Interviewer: The target is the Transcobalamin-like C-terminal domain-containing protein from Loigolactobacillus.

Target sequence: MQKLVKITTIFTLSVGLLGASAQPVAAAKAKTVKAQITLTVDHKKVSTKKVTTTSKQTLMKVMKQHYQIKEDNGMITAINGHKQNTKAQKYWLYKINGKDATKGAAATYLKNNDKVSFTLNASK

Starting minibinder: SEEMERRLAELAEEAYGAEAARELRAVPPGNRKERQKAVLLRYFREHGGAPSSLYRLYMRYLAQ

Modelled complex:
Amino acid sequence: MQKLVKITTIFTLSVGLLGASAQPVAAAKAKTVKAQITLTVDHKKVSTKKVTTTSKQTLMKVMKQHYQIKEDNGMITAINGHKQNTKAQKYWLYKINGKDATKGAAATYLKNNDKVSFTLNASK
Amino acid sequence: SEEMERRLAELAEEAYGAEAARELRAVPPGNRKERQKAVLLRYFREHGGAPSSLYRLYMRYLAQ
């Protein structure tokens, strides 16, 4: 039925009303953020990445975009196959600019030039 | 230990408010560690994780 194929093609012409939807962008402005993320396992640096994100993305979301992340109840339990170990008292913790995290990674936002250090060391 | 439980409740109050501390203190005898773990995991999940100090003590407490 040649008529049905032509009807489908005609639908694209009606979409030309896009100009009538000049929308104000009322969203809060997200700033571009450039940061550095370092992973250290057993006191050995295993990764350093420069990342570009926005002021509206959580650290957890950034980590999931750049690494293989396992999480449990909002806490990171593995990064790139490096798993926490309760018996060895090895936990994934992070610092921003040399200071201990004051929030969980899913409640933390980065600022431009932040240096984030994730460590999996015995926490004695 | 009772000292670790007291500190956990103090850190949870600082991070999440008085209700978190009350829930931790109100856990009945019998399986207290496991019940307190469940309370804290719910707060972690609902609040985007935990501060480093709370998580460090939590994991140390569970390791005993």

Every structure and binding effect here is inferred by computation rather than observed.

Should I expect A50L to boost binding?

Designer: No, expect a steep decline. The binder's Ala50 sits in a loop against the target's Met75, and with leucine the complex can't be modelled reliably. I infer that there is room for a methyl group but little more.

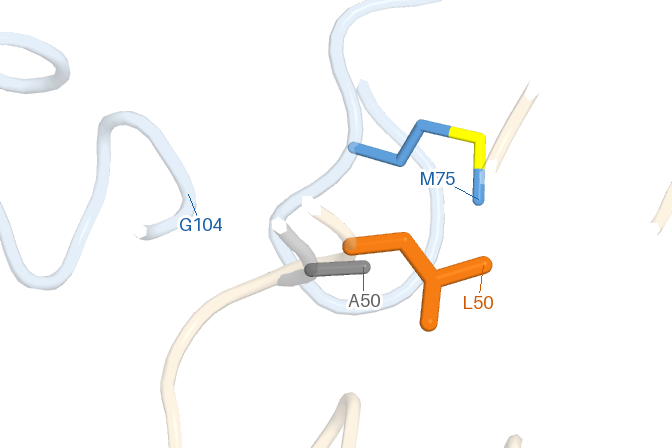
A50L near the target's Met75 and Gly104, with the old side chain gray, the new one orange and target residues blue. Each close-up shows one of several predicted models, with close polar atoms joined by dashes; the description keeps to bonds found in a majority of the models.

Interviewer: Does Q36A leave the target bound more firmly than the starting design does?

Designer: Yes, more firmly in the prediction, so it becomes the best design so far. Neither residue at this helix 3 position keeps contact with the target. Elsewhere, the binder's Arg60 gains a hydrogen bond to the target's Lys124 backbone, while its Arg56 loses a salt bridge to the target's Asp100. That exchange doesn't clearly explain the gain.

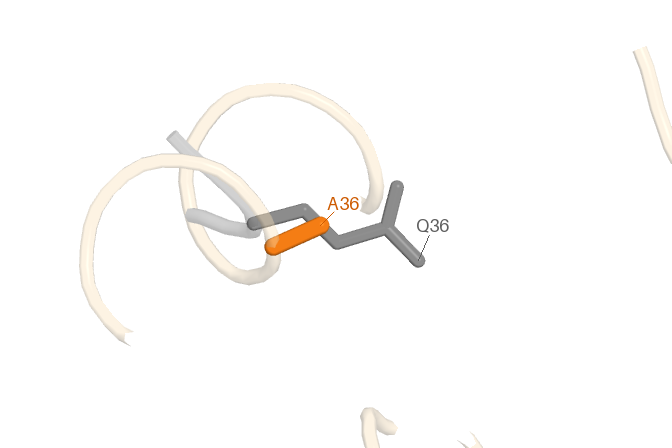
Q36A, with no target residue close enough to draw.

Interviewer: Rate L41V/G49N/A63G: helps, hurts, or neutral?

Designer: It is predicted to hurt badly, leaving no dependable pose. The binder's Leu41 normally rests on the target's Asn73, its loop residue Gly49 grazes the target's Gly74, Met75 and Gly104, and its Ala63 brushes the target's Thr86. The loop may need glycine's flexibility, but I can't single out one substitution.

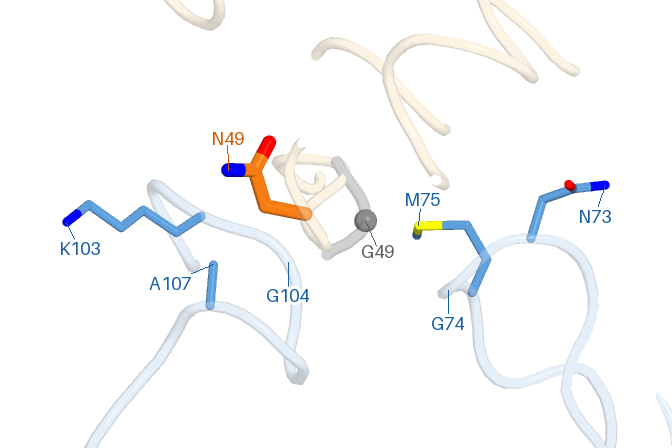
G49N laid onto the earlier pose, near the target's Asn73, Gly74, Met75 and Gly104.

Interviewer: Is M59R likely to hurt the interaction?

Designer: Yes, it likely hurts a great deal. Like Met59, arginine at this helix 4 position lies against the target's Tyr91, and it adds a hydrogen bond to the target's Thr86. But the binder's Phe44 comes off the target's Met75, and its Arg45 and Arg60 lose hydrogen bonds to the target's Asn73 and Lys124 backbones. Accommodating the long, charged side chain may shift the whole binder.

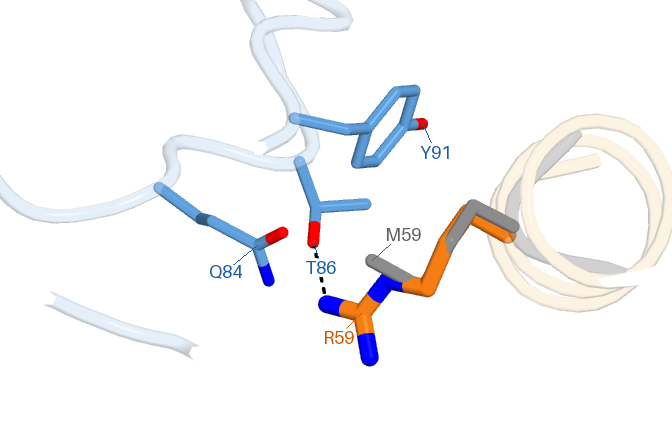
M59R beside the target's Gln84, Thr86 and Tyr91.

Interviewer: Should I expect a boost from E2A?

Designer: No, expect about the same binding, so we keep Glu2. This helix 1 position has no lasting target contact either way. The binder's Ser52 picks up a hydrogen bond to the target's Ala101 backbone, with no evident benefit.

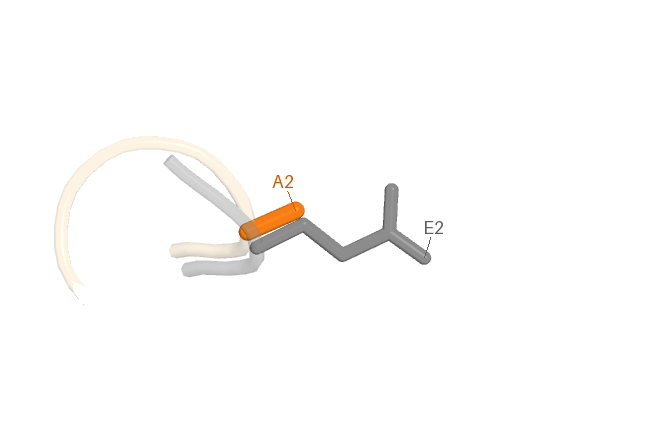
E2A, with no target residue within drawing range.

Interviewer: Does P51I/Y55W/R60L hold the target more firmly than the best design so far?

Designer: No, far less firmly by prediction, and the binder's placement becomes uncertain. Its Pro51 had rested on the target's Thr102, and its Tyr55 had lain against the target's Met75 and Gln84, hydrogen bonding to the latter. Tryptophan is bulkier and lacks that hydroxyl, isoleucine gives up proline's rigidity, and leucine can't make Arg60's side-chain hydrogen bond. Any of these could contribute.

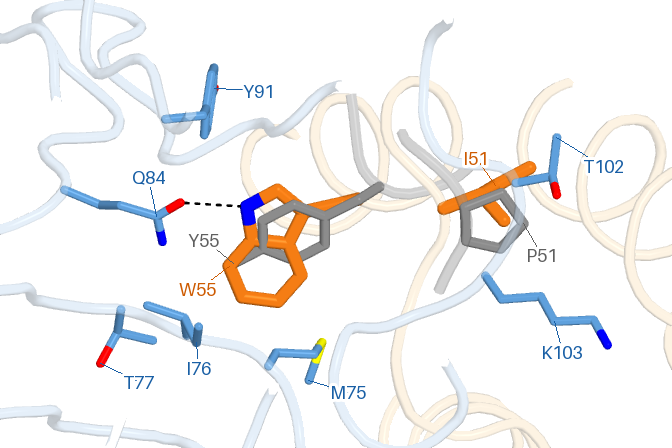
Y55W and P51I near the target's Met75, Gln84, Tyr91 and Thr102.

Interviewer: How would you rate G49E?

Designer: It hurts severely in the model, which finds no convincing arrangement. This time the binder's Gly49 changes alone. Its loop passes close to the target's Gly74, Met75 and Gly104, so I suspect a side chain either doesn't fit or disfavors the backbone shape.

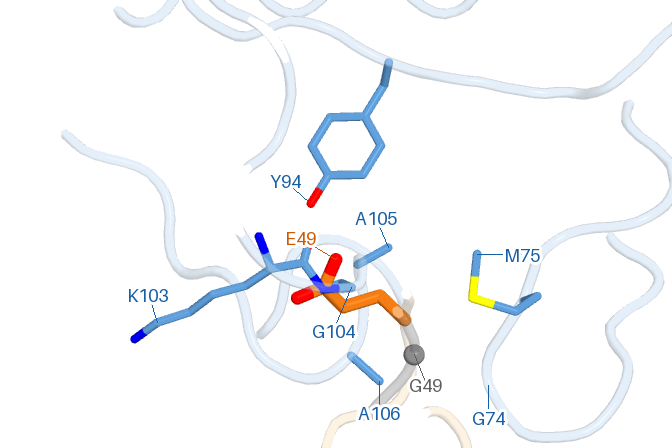
G49E laid onto the earlier pose, near the target's Gly74, Met75 and Gly104.

Interviewer: Is G49W/M59A/R60W likely to do harm?

Designer: Yes, serious harm is likely, and no trustworthy pose emerges. The binder gains bulk in its loop, loses the methionine that lay on the target's Tyr91, and replaces the arginine that reached the target's Lys124. The causes are entangled, though every variant replacing Gly49 has fared badly.

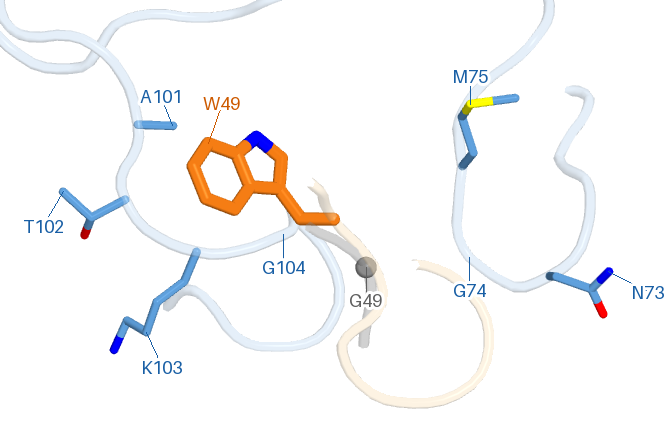
G49W near the target's Gly74, Met75, Thr102 and Gly104.

Interviewer: Should I expect L41G to improve binding?

Designer: No, expect little change, and Leu41 stays. Glycine only skims the target's Asn73, where leucine sat against it, and the binder's Ser52 again gains its bond to the target's Ala101 backbone. Leucine's packing seems dispensable, which makes Gly49 the likelier culprit in round 3.

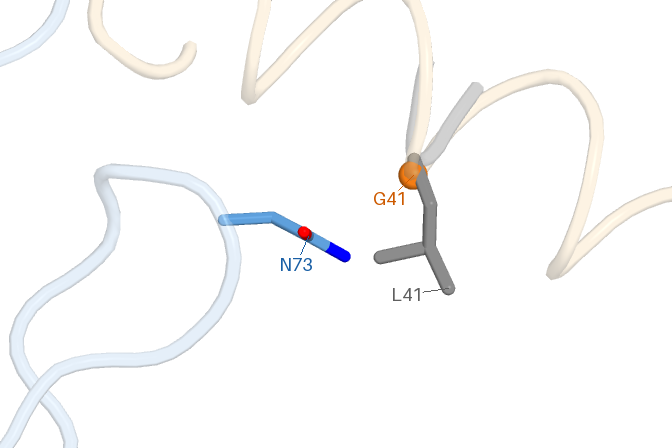
L41G beside the target's Asn73.

Interviewer: Is the target bound more firmly with A63S?

Designer: No, about as firmly in the prediction, so it isn't kept. Near the end of helix 4, Ala63 just brushes the target's Thr86. Serine hydrogen bonds to the target's Gln89, but the binder's Arg60 loses its bond to the target's Lys124. The two effects may cancel, or both may be minor.

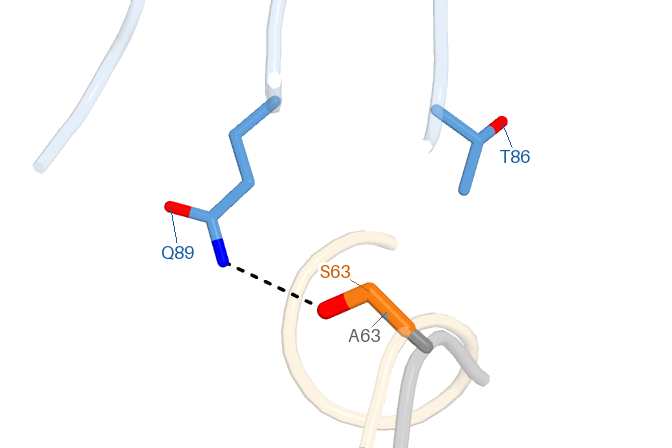
A63S near the target's Thr86 and Gln89.

Interviewer: Helps, hurts, or neutral: A36D/L41D/Y58L?

Designer: It hurts greatly in the prediction, with no credible docked structure. Of the binder's Ala36, Leu41 and Tyr58, only Leu41 had steady target contact, with Asn73. Since glycine is tolerated there, lost packing alone seems insufficient. Aspartate is charged and poor at forming helices, and replacing Tyr58 might disturb the fold, but I can't separate these possibilities.

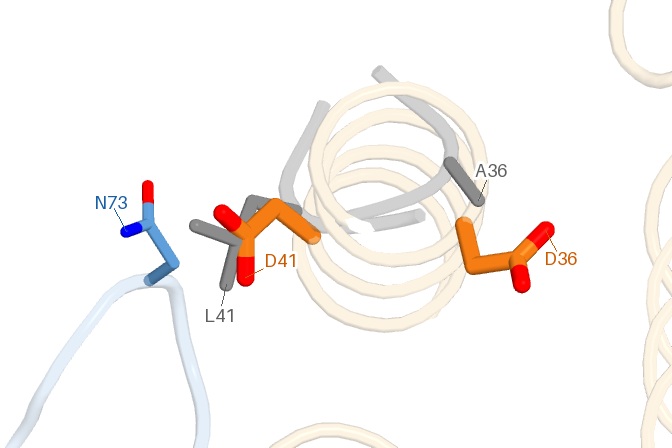
L41D and A36D laid onto the earlier pose, with the target's Asn73.

Interviewer: Is S52N likely to weaken the interaction?

Designer: No, it should actually help, and it joins Q36A in the best design so far. At the start of helix 4, Ser52 touched the target's Asp100 and made a backbone-to-backbone hydrogen bond with its Ala101. Asparagine keeps both, settles against the target's Leu93 and Ala101, and hydrogen bonds to its Asp100 and Tyr94 backbone. The amide, able to donate and accept, seems well matched to these polar groups.

The binder's Tyr55 also reaches the target's Leu93, and its Arg56 regains the salt bridge. Its Arg60 lets go of the target's Lys124, so that bond appears optional.

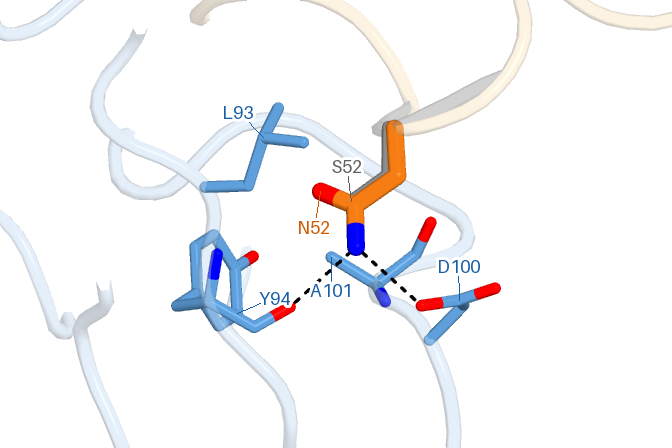
S52N among the target's Leu93, Tyr94, Asp100 and Ala101.

Interviewer: Should I expect E2A/R7E/M59Q to boost binding?

Designer: Yes, a boost is likely, and all three carry forward. Positions 2 and 7 in helix 1 make no steady target contact. Met59 by now lies against the target's Thr86 and Tyr91, and glutamine preserves that while adding a hydrogen bond to Thr86 and a backbone-mediated one with the target's Gln89. The binder's Gly48 gains a backbone bond to the target's Ala105, although its Tyr55 stops packing against the target's Gln84.

Glutamine is the plausible source, being similar to methionine in length but polar. E2A alone was neutral earlier, but R7E could contribute.

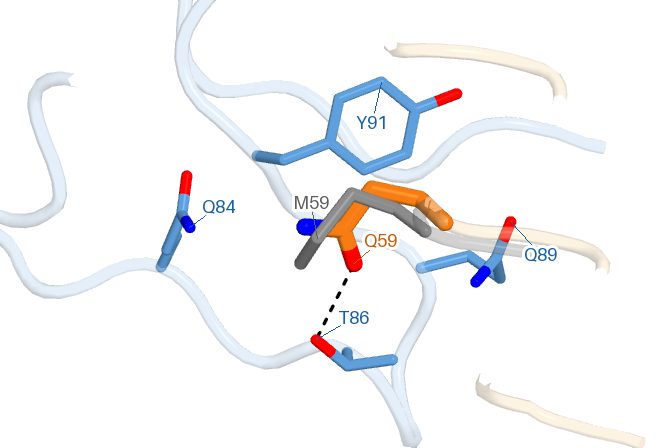
M59Q beside the target's Gln84, Thr86, Gln89 and Tyr91.

Interviewer: Does Q59L bind more firmly than the best design so far?

Designer: No, the model has it binding less firmly. Leucine still touches the target's Thr86 and Tyr91, but the hydrogen bonds to its Thr86 and Gln89 disappear. The binder's Gly48 loses its new bond, and its Tyr55 trades packing against the target's Tyr91 and Leu93 for Gln84. Hydrophobic contact alone seems to serve less well here.

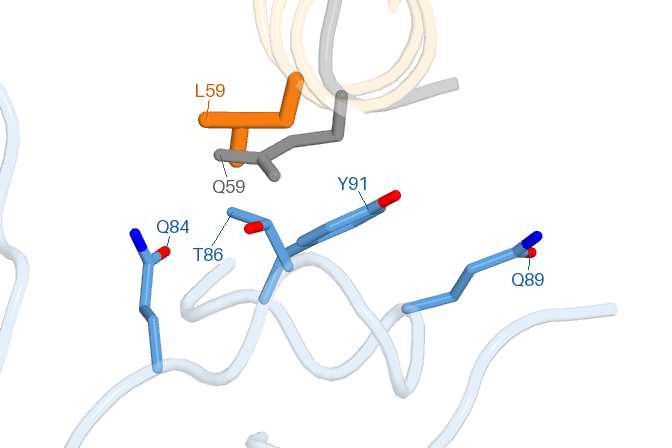
Q59L near the target's Gln84, Thr86, Gln89 and Tyr91.

Interviewer: What is your rating for Q59S?

Designer: It is predicted to hurt, so Gln59 stays. Serine retains only the contact with the target's Tyr91, and is probably too short to reach its Thr86. Taken with leucine and arginine, this suggests the site favors a neutral polar group with glutamine's reach.

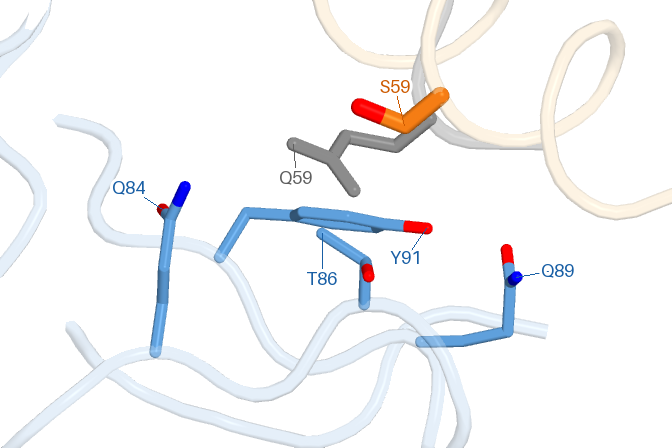
Q59S near the target's Gln84, Thr86, Gln89 and Tyr91.

Interviewer: Is A38E likely to hurt?

Designer: No, the interaction probably stays the same, and we keep Ala38. Neither side chain at this helix 3 position engages the target, so the added charge presumably has little to act on.

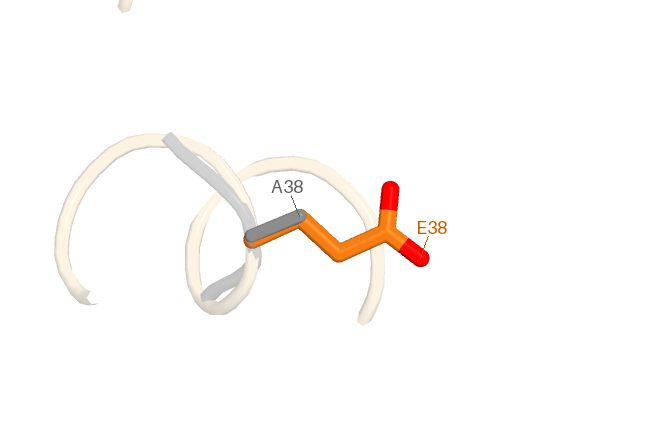
A38E, with no target residue near enough to show.

Interviewer: Should I expect stronger binding from R45K?

Designer: No, expect essentially no change, so Arg45 remains. Lysine in helix 3 loses arginine's side-chain hydrogen bond to the target's Asn73 but keeps the packing and the backbone-to-backbone bond. Those retained contacts may be what matters.

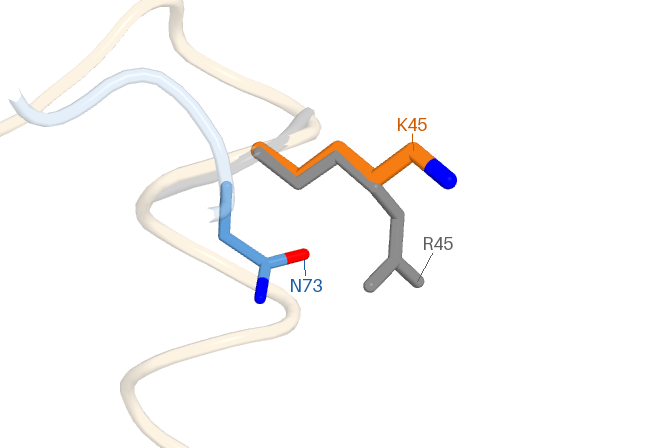
R45K beside the target's Asn73.

Interviewer: Which design comes out best overall?

Designer: The one from round 13, carrying E2A/R7E/Q36A/S52N/M59Q. Its interface is modelled with confidence, and it is predicted to bind far better than the start.

Final sequence: SAEMERELAELAEEAYGAEAARELRAVPPGNRKERAKAVLLRYFREHGGAPNSLYRLYQRYLAQ

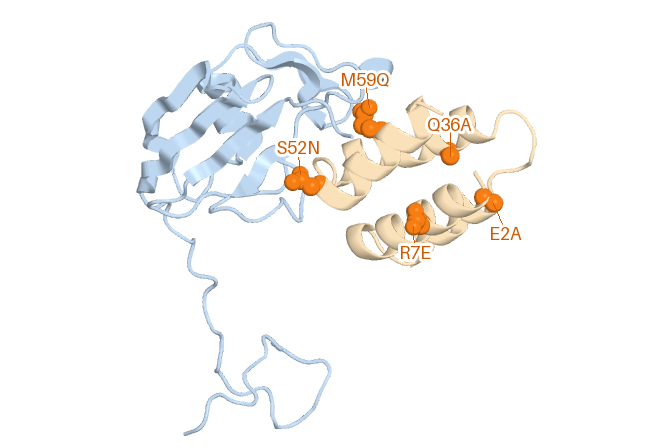
The final complex, target pale blue and binder pale orange, with side chains that differ from the start as orange spheres.

Interviewer: What does this target want from a binder?

Designer: The predictions favor a compact loop followed by a helix bearing well-placed amides. In the binder's loop, that means Gly48 bonding to the target's Ala105 and Ala106 backbone, glycine at 49, and a small Ala50 against the target's Met75. The binder's Phe44 and Tyr55 also cover that methionine, and its Pro51 rests on the target's Thr102, though none of these three was changed alone.

Along helix 4, they favor Asn52 for the target's Tyr94, Asp100 and Ala101, and Gln59 for its Thr86, Gln89 and Tyr91. Between them, the binder's Tyr55 and Arg56 lie against the target's Leu93 and Tyr91, with Arg56 pairing with the target's Asp100. Binder positions 41 and 45, facing the target's Asn73, look more forgiving. The predictions argue against a side chain at 49, extra bulk at 50, and arginine, leucine or serine at 59.